Engineer: What surface of the target does this minibinder cover? The target is the reverse transcriptase RNase H-like domain-containing protein of Austropuccinia psidii MF-1.

Target sequence: MPDFKLPFKLYIDSTGDGVGAALHQVQIINDKPVEGPICFISRQIKPTEARYGASQMECLCLVWDLEELNYLLEGCAFEVITDCTTVESLLNMKTPNRHILRWQIAIQEYRGNMSIVHKNGNIHKKCRWNEHIDITK

Starting binder, 75 residues: RLLLRLLTEDRPYVEVSVRIRSADGTRTHELFVPAEQFSPELYERALGLGRPGDTVTIRARDAADRVRVRRYVVR

Folding the sequences together gives this model.
């Protein structure tokens, strides 16, 4: 039951093998908040991407997730949920290298509607993208 | 589009999902919502993300938990 007026939650996560996201929305059902999944995306990383450190990989993940999910997120308020504490610092860096600069430019259209929330612990348990990468068929 | 309409026109469904997977299996995009909030425009936008060679799987589940599946390759 997606209601595009209600905010989305975008759970992002990256591994050495892939990037992905789970898009959720909280709806009010019988006066109680109920969080449910809307969309899952994943892709395998490219050979040229395998050299990134964890923070850079999470930035790559966020950028790809936003591009892939633009049709759902454009013009909507949403929270990005990540366990990477440095991703926001990289996206706001004043002297970025070429890769970081491209990422900063790519997210500009979302800055007015996006907030980044850092969560410790097991984001992987809530994100179903690992199952999509590892599941044959 | 015609396949989605055929799956949904002749009985009430409670859930519809669309999965798009690249030919080499390295990329997956899956959208689903309950059928009472079905939006053909949303699913058509998602279907438009398919690239030549991608496999599209449409699943529709009715209230009796019966599932119909249709599958095609883009272009």
């Amino acid at each position: 039951m997606p209601d595009f007026k209600l905010p989305f939650k975008l759970y992002i996560d990256s591994t050495g093998d892939g990037v992905g996201a789970a898009l959720h929305q909280v709806q009010i059902i019988n006066d109680k908040p109920v969080e449910g999944p809307i969309c899952f995306i994943s892709r395998q990383i490219k050979p040229t991407e395998a050299r990134y450190g964890a923070s850079q990989m999470e930035c790559l993940c966020l950028v790809w997730d936003l591009e892939e999910l633009n049709y759902l997120l454009e013009g909507c308020a949403f929270e990005v949920i990540t366990d990477c504490t440095t991703v926001e610092s990289l996206l706001n860096m004043k002297t970025p290298n070429r890769h970081i600069l491209r990422w900063q430019i790519a997210i500009q259209e979302y800055r007015g509607n996006m907030s980044i929330v850092h969560k410790n612990g097991n984001i992987h348990k809530k994100c179903r993208w690992n199952e999509h990468i590892d599941i044959t068929k | 589009r015609l396949l989605l309409r055929l799956l949904t026109e002749d009985r009430p469904y409670v859930e519809v999902s669309v999965r798009i997977r690249s030919a080499d299996g390295t990329r997956t995009h899956e959208l689903f919502v309950p059928a009472e909030q079905f939006s053909p425009e949303l699913y058509e936008r998602a279907l438009g993300l398919g690239r030549p060679g991608d496999t599209v799987t449409i699943r529709a589940r009715d209230a009796a938990d019966r599932v119909r599946v249709r599958r095609y390759v883009v272009r």

Analyst: It covers the edge of a beta strand, nearby helices and the target's N-terminus. The binder's second strand pairs with target Ile38 to Gln44 through backbone hydrogen bonds, while its second helix rests against target Tyr71. These structures and all effects on binding are a model's predictions, presumably reasonable but not measured. Each mutant is compared with its parent, the best binder design so far.

Engineer: How would you categorise leucine 42 to glutamine, arginine 45 to aspartate and leucine 49 to asparagine together?

Analyst: Strongly affinity-reducing in the prediction, so the parent stays. These helix residues originally touch target Tyr71, with binder Leu42 also reaching target Phe4 and Leu72, and binder Arg45 forming a salt bridge to target Glu74. The mutant cannot be placed reliably. Lost hydrophobic packing and repulsion between acids are plausible causes.

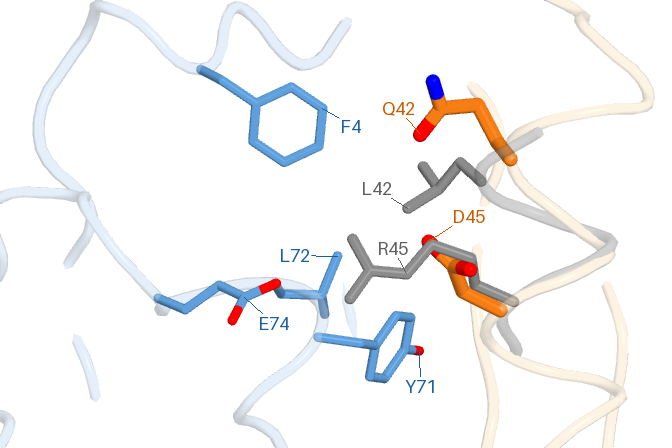
Leucine 42 to glutamine and arginine 45 to aspartate, laid onto the parent's pose, with old side chains gray, new ones orange, and target Phe4, Tyr71, Leu72 and Glu74 blue. The close-ups each come from a single predicted structure, whose polar contacts are dashed; a bond that most other predictions lack is treated as absent in the text.

Engineer: Is the mutant with arginine 21 to tyrosine and glutamine 37 to valine a poorer binder?

Analyst: No, it is predicted to be about equivalent, and is not kept. Position 21, on the first strand, has no lasting target contact either way. Loop residue Gln37 only grazes target Met1 and Pro2, so valine probably gives up little, although the pose shifts.

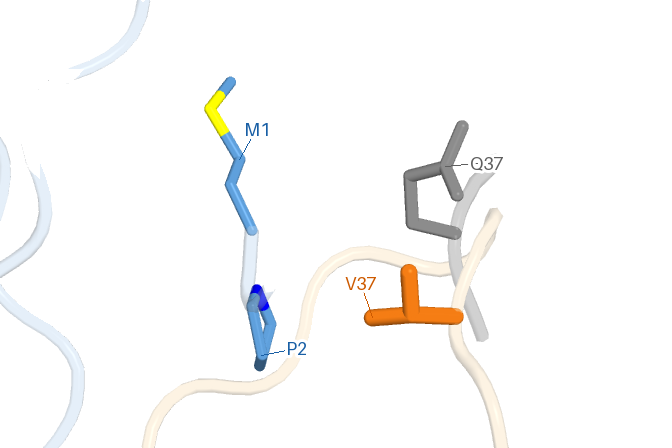
Glutamine 37 to valine, with target Met1 and Pro2.

Engineer: Could valine 33 to tyrosine with proline 34 to methionine weaken the interaction?

Analyst: Yes, weaker binding is predicted, so neither is kept. At this end of the pairing strand, position 33 switches from target Pro2 to Met1, while position 34 nearly loses that methionine. Binder Leu31 also loses target Leu72. The larger side chains may unseat the strand, despite new contacts around the target's N-terminus.

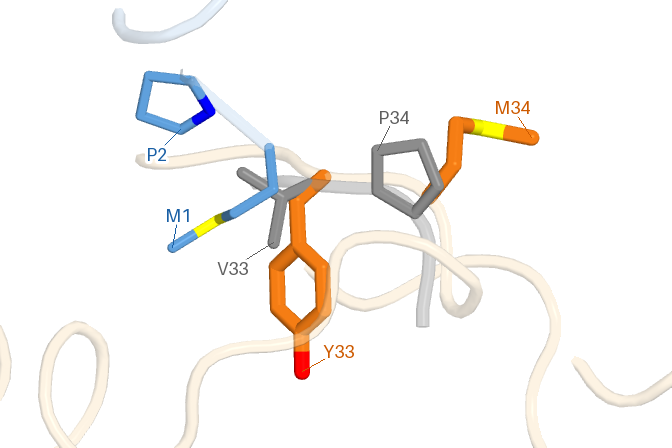
Valine 33 to tyrosine and proline 34 to methionine, with target Met1 and Pro2.

Engineer: Categorise threonine 26 to serine, phenylalanine 32 to isoleucine and arginine 68 to glutamate.

Analyst: Affinity-enhancing, as modelled, and this becomes the parent. Binder Ser26 preserves the loop's contacts with target Gln44. On the pairing strand, Ile32 keeps the backbone bond to target Ile38 and contact with Phe40, giving up Pro37. Binder Thr28 gains packing against target His132, while position 68, on the fourth strand, stays out of contact. Isoleucine's preference for strands may help, but no substitution is isolated.

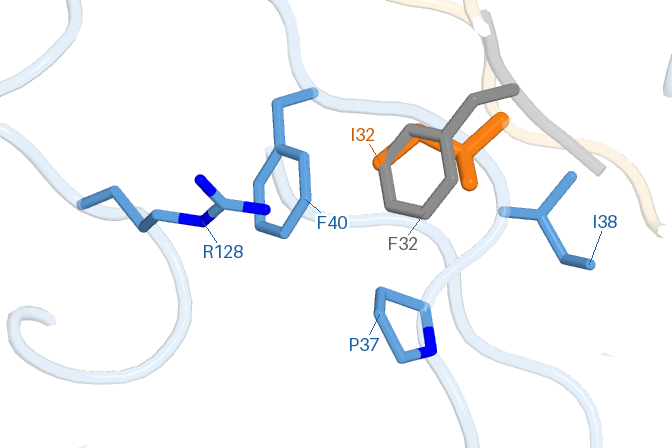
Phenylalanine 32 to isoleucine, with target Pro37, Ile38, Phe40 and Arg128.

Engineer: Do histidine 29 to glutamine, serine 39 to threonine and isoleucine 58 to valine make a poorer binder?

Analyst: Yes, a much poorer one by prediction, so the parent stands. Binder His29, midway along the pairing strand, lies against target Cys39, Ile41 and Tyr71 and hydrogen-bonds to the tyrosine. Glutamine loses the tyrosine contacts. Loop position 39 still only brushes target Met1, and position 58, on the third strand, has no regular contact, so suspicion falls on the missing ring.

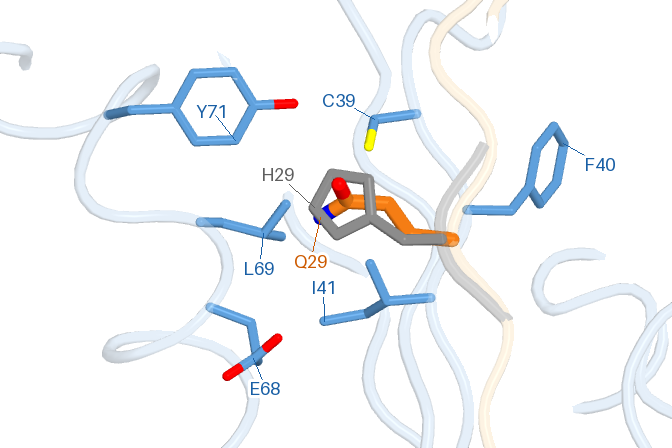
Histidine 29 to glutamine, with target Cys39, Ile41 and Tyr71.

Engineer: Could serine 39 to valine, arginine 45 to tyrosine, alanine 46 to glutamate and leucine 49 to histidine weaken binding?

Analyst: Yes, the predicted weakening is large, and all are dropped. The parent's helix positions 45, 46 and 49 meet target Tyr71, but the mutant has no dependable placement. Removing the arginine that pairs with target Glu74 while adding an acid nearby may be unfavourable.

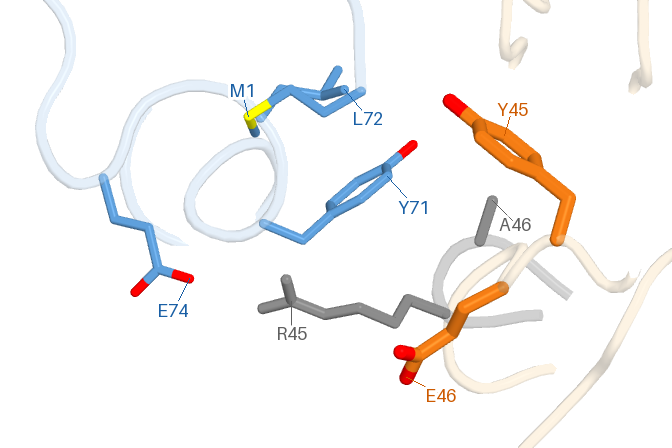
Arginine 45 to tyrosine and alanine 46 to glutamate, laid onto the parent's pose, with target Tyr71, Leu72 and Glu74.

Engineer: Which category fits arginine 27 to lysine with alanine 46 to lysine?

Analyst: Predicted affinity-reducing, leaving the parent unchanged. On the strand, Lys27 keeps target Arg43 and gains Trp64 and a salt bridge to Glu68. However, binder positions 42, 45 and 46 all lose target Tyr71, and the bridge to target Glu74 disappears. A long, charged side chain at 46 may push the helix away, outweighing those gains.

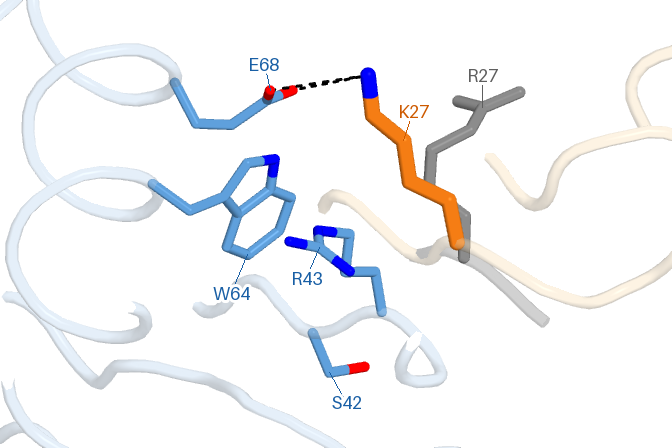
Arginine 27 to lysine, with target Arg43, Trp64 and Glu68.

Engineer: Is the mutant with serine 26 to threonine and histidine 29 to glutamine poorer than the parent?

Analyst: Yes, it is expected to bind far more poorly, and is discarded. Binder Thr26 restores the starting residue and keeps target Gln44. Binder Gln29 does hydrogen-bond to target Tyr71 here, but again fails to pack against it. That suggests histidine's flat ring supplies something a hydrogen bond alone cannot.

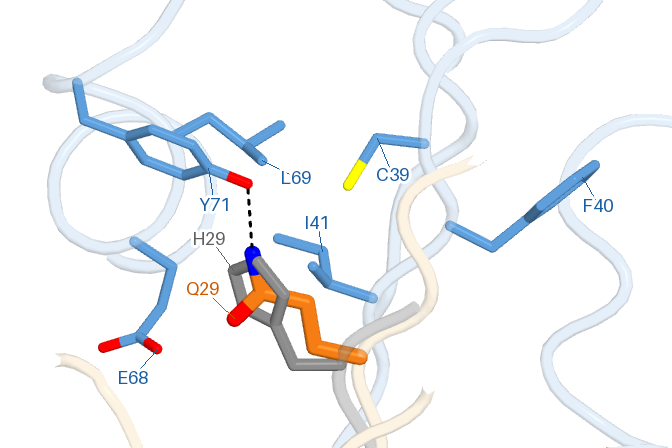
Histidine 29 to glutamine, with target Cys39, Ile41, Glu68 and Tyr71.

Engineer: Could valine 33 to leucine with alanine 46 to leucine weaken the interaction?

Analyst: Unlikely; they are predicted to strengthen it, and both carry forward. In this parent Val33 has no persistent contact, whereas leucine reaches target Pro2 and Ile38. Binder Leu46 meets target Tyr71 as alanine does, but offers more hydrocarbon surface. Either or both may fill space better.

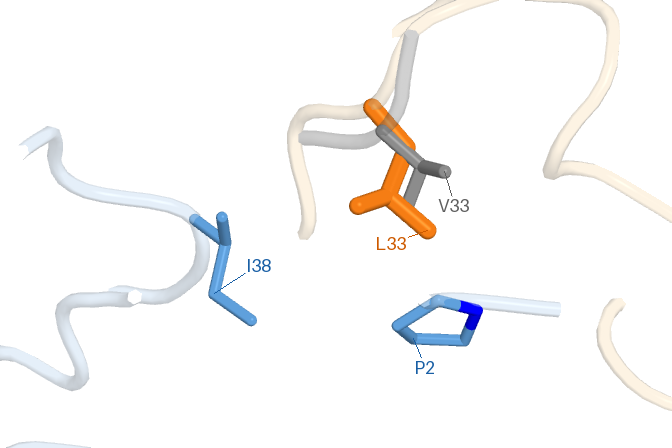
Valine 33 to leucine, with target Pro2 and Ile38.

Engineer: Categorise glutamate 30 to serine, leucine 33 to methionine and serine 39 to alanine.

Analyst: Affinity-reducing in the model, so none is kept. Binder Ser30 retains the strand's backbone bond to target Phe40 but loses glutamate's hydrogen bond and packing with target His132. Binder Met33 holds target Pro2 but loses Ile38. Binder Ala39 settles against target Met1, apparently without making up the difference.

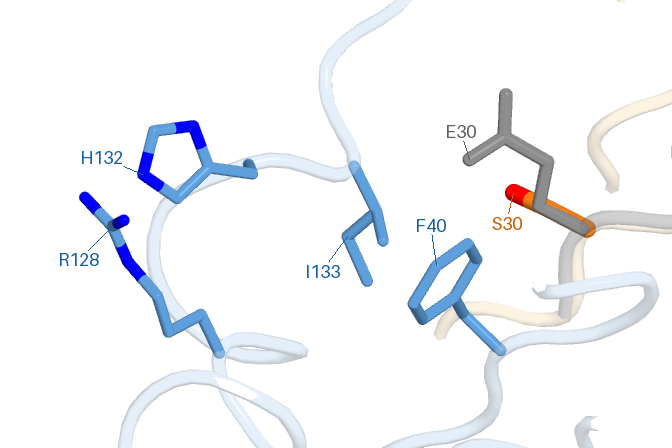
Glutamate 30 to serine, with target Phe40 and His132.

Engineer: Do arginine 19 to tyrosine, leucine 31 to tryptophan and leucine 42 to aspartate give a poorer binder?

Analyst: Yes, far poorer as computed, and the parent remains. Its Arg19, on the first strand, has no stable contact, but Leu31 touches target Cys39 and Leu72, and its Leu42 touches target Met1 and Tyr71. The mutant's placement is uncertain. Tryptophan may crowd this hydrophobic patch, and aspartate would be costly to bury there.

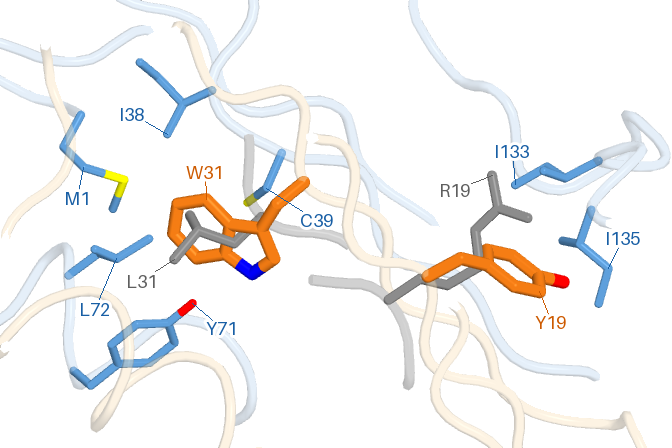
Leucine 31 to tryptophan and arginine 19 to tyrosine, with target Cys39, Tyr71, Leu72, Ile133 and Ile135.

Engineer: Might aspartate 24 to glutamate with leucine 42 to glutamine weaken binding?

Analyst: Yes, that is the prediction, so neither stays. Loop position 24 loses only glancing contact with target Asp134 and Lys137. Binder Gln42 merely skims target Tyr71 and Leu72, where leucine sits against Met1 and Tyr71. A polar amide probably suits that surface less well.

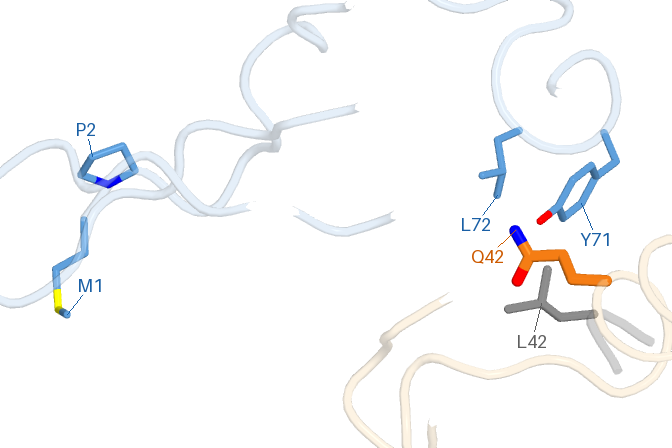
Leucine 42 to glutamine, with target Met1, Pro2, Tyr71 and Leu72.

Engineer: How do you categorise glycine 25 to histidine, histidine 29 to tyrosine and glutamate 30 to leucine?

Analyst: Sharply affinity-reducing by prediction, and the mutant is set aside. In the parent, loop residue Gly25 makes a backbone bond to target Asp134, while binder His29 and Glu30 hydrogen-bond to target Tyr71 and His132 respectively. No trustworthy arrangement emerges for the mutant. A less flexible loop, an oversized ring or lost polar contacts could each contribute.

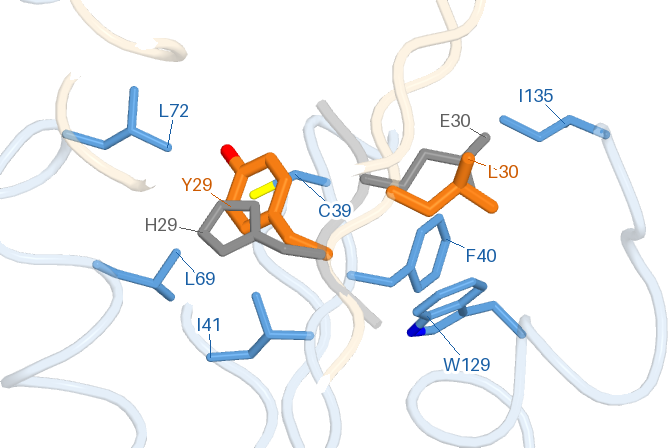
Histidine 29 to tyrosine and glutamate 30 to leucine, with target Cys39, Phe40, Ile41 and Trp129.

Engineer: Is the mutant with leucine 4 to serine, serine 39 to threonine and glycine 50 to alanine a poorer binder?

Analyst: No, it is predicted to bind better, and becomes the parent. Position 4 lies in the first helix and the others in loops. None of the new residues consistently touches the target, and position 39 loses its faint contact with target Met1. The contacts do not explain this gain.

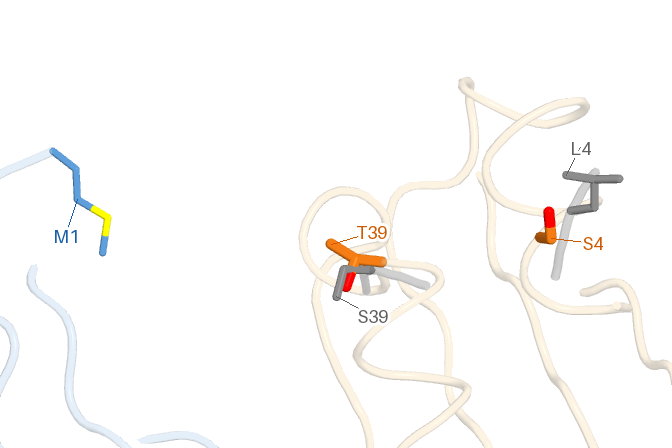
Serine 39 to threonine and leucine 4 to serine, with target Met1.

Engineer: Could isoleucine 32 to glutamate, leucine 42 to phenylalanine and leucine 46 to isoleucine weaken the interaction?

Analyst: Yes, the modelled interaction is weaker, so the parent holds. Binder Glu32 keeps its backbone bond but loses target Phe40, and binder Ile46 hardly reaches target Tyr71. Binder Phe42 keeps that tyrosine and adds target Leu72, so the lost hydrophobic packing at 32 and 46 seems the likelier cost.

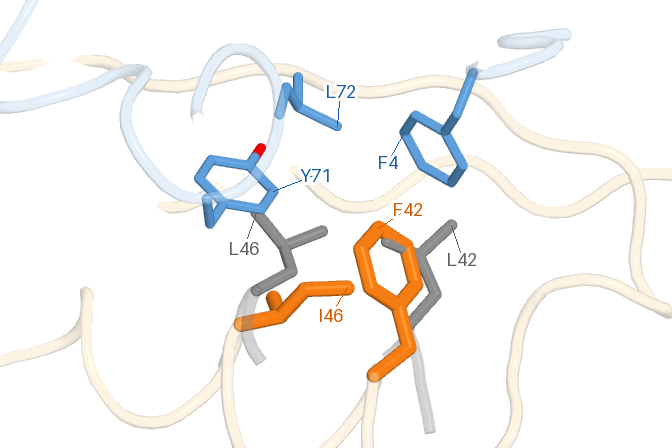
Leucine 42 to phenylalanine and leucine 46 to isoleucine, with target Phe4, Tyr71 and Leu72.

Engineer: Categorise arginine 27 to histidine with leucine 31 to phenylalanine.

Analyst: Strongly affinity-reducing, as computed, and neither is retained. Binder His27 still meets target Arg43, and binder Phe31 adds target Tyr71 to its Cys39 contact. But binder His29 loses target Cys39, along with the packing and hydrogen bond it has with target Glu68 in this parent. The bulkier ring at 31 may displace this neighbour on the same strand face.

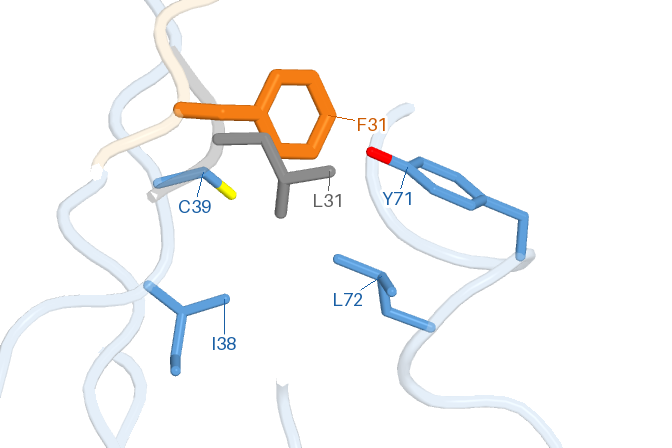
Leucine 31 to phenylalanine, with target Ile38, Cys39, Tyr71 and Leu72.

Engineer: Do arginine 1 to asparagine, aspartate 10 to glycine, phenylalanine 38 to methionine and leucine 49 to asparagine make a poorer binder?

Analyst: No, a better one in the prediction, and all are kept. Loop positions 1, 10 and 38 have no sustained target contact before or after. On the helix, Asn49 only brushes target Glu68 and Tyr71, where leucine rests on the tyrosine. The contacts leave the gain unexplained, but suggest that this leucine is dispensable.

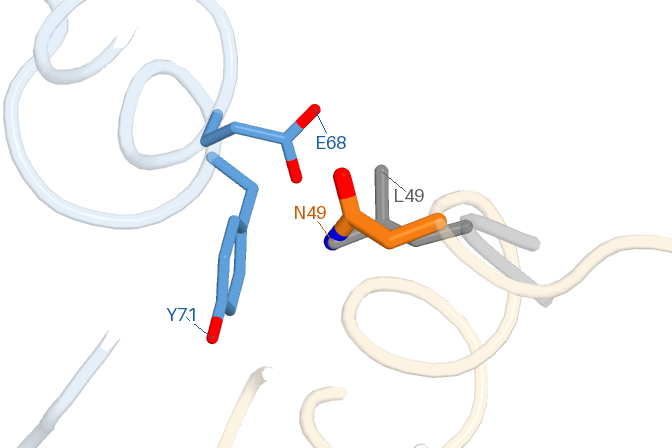
Leucine 49 to asparagine, with target Glu68 and Tyr71.

Engineer: Which design is best overall?

Analyst: That last mutant, with a confidently modelled interface and far better predicted binding than the start. Its substitutions give Asn1, Ser4, Gly10, Ser26, Ile32, Leu33, Met38, Thr39, Leu46, Asn49, Ala50 and Glu68.

Final binder: NLLSRLLTEGRPYVEVSVRIRSADGSRTHELILPAEQMTPELYERLLGNARPGDTVTIRARDAADRVEVRRYVVR

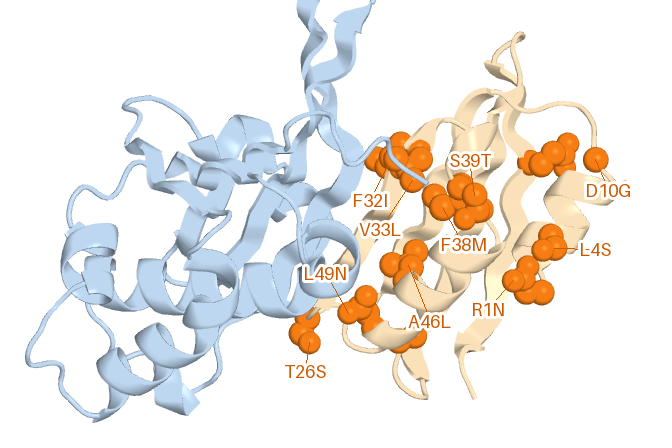
The final complex, with the target pale blue, the binder pale orange and side chains that differ from the start as orange spheres.

Engineer: What does this target want from a binder?

Analyst: The predictions favour backbone pairing from binder positions 26, 28, 30 and 32 to target Gln44, Ser42, Phe40 and Ile38, plus a helix covering target Tyr71. Side-chain preferences are inferences, because the substitutions come in groups. The clearest is histidine at binder position 29, which both packs against and hydrogen-bonds to target Glu68 and Tyr71.

Medium-sized aliphatic residues are favoured nearby: binder Leu31, Ile32 and Leu33 against target Cys39, Phe40 and Ile38 respectively, and binder Leu42 and Leu46 against target Tyr71. The best design also retains its Arg27, Glu30 and Arg45. On the binder, the predictions argue against replacing His29, putting aromatic bulk at 31 or 33, and placing polar or charged side chains at 32, 42 or 46.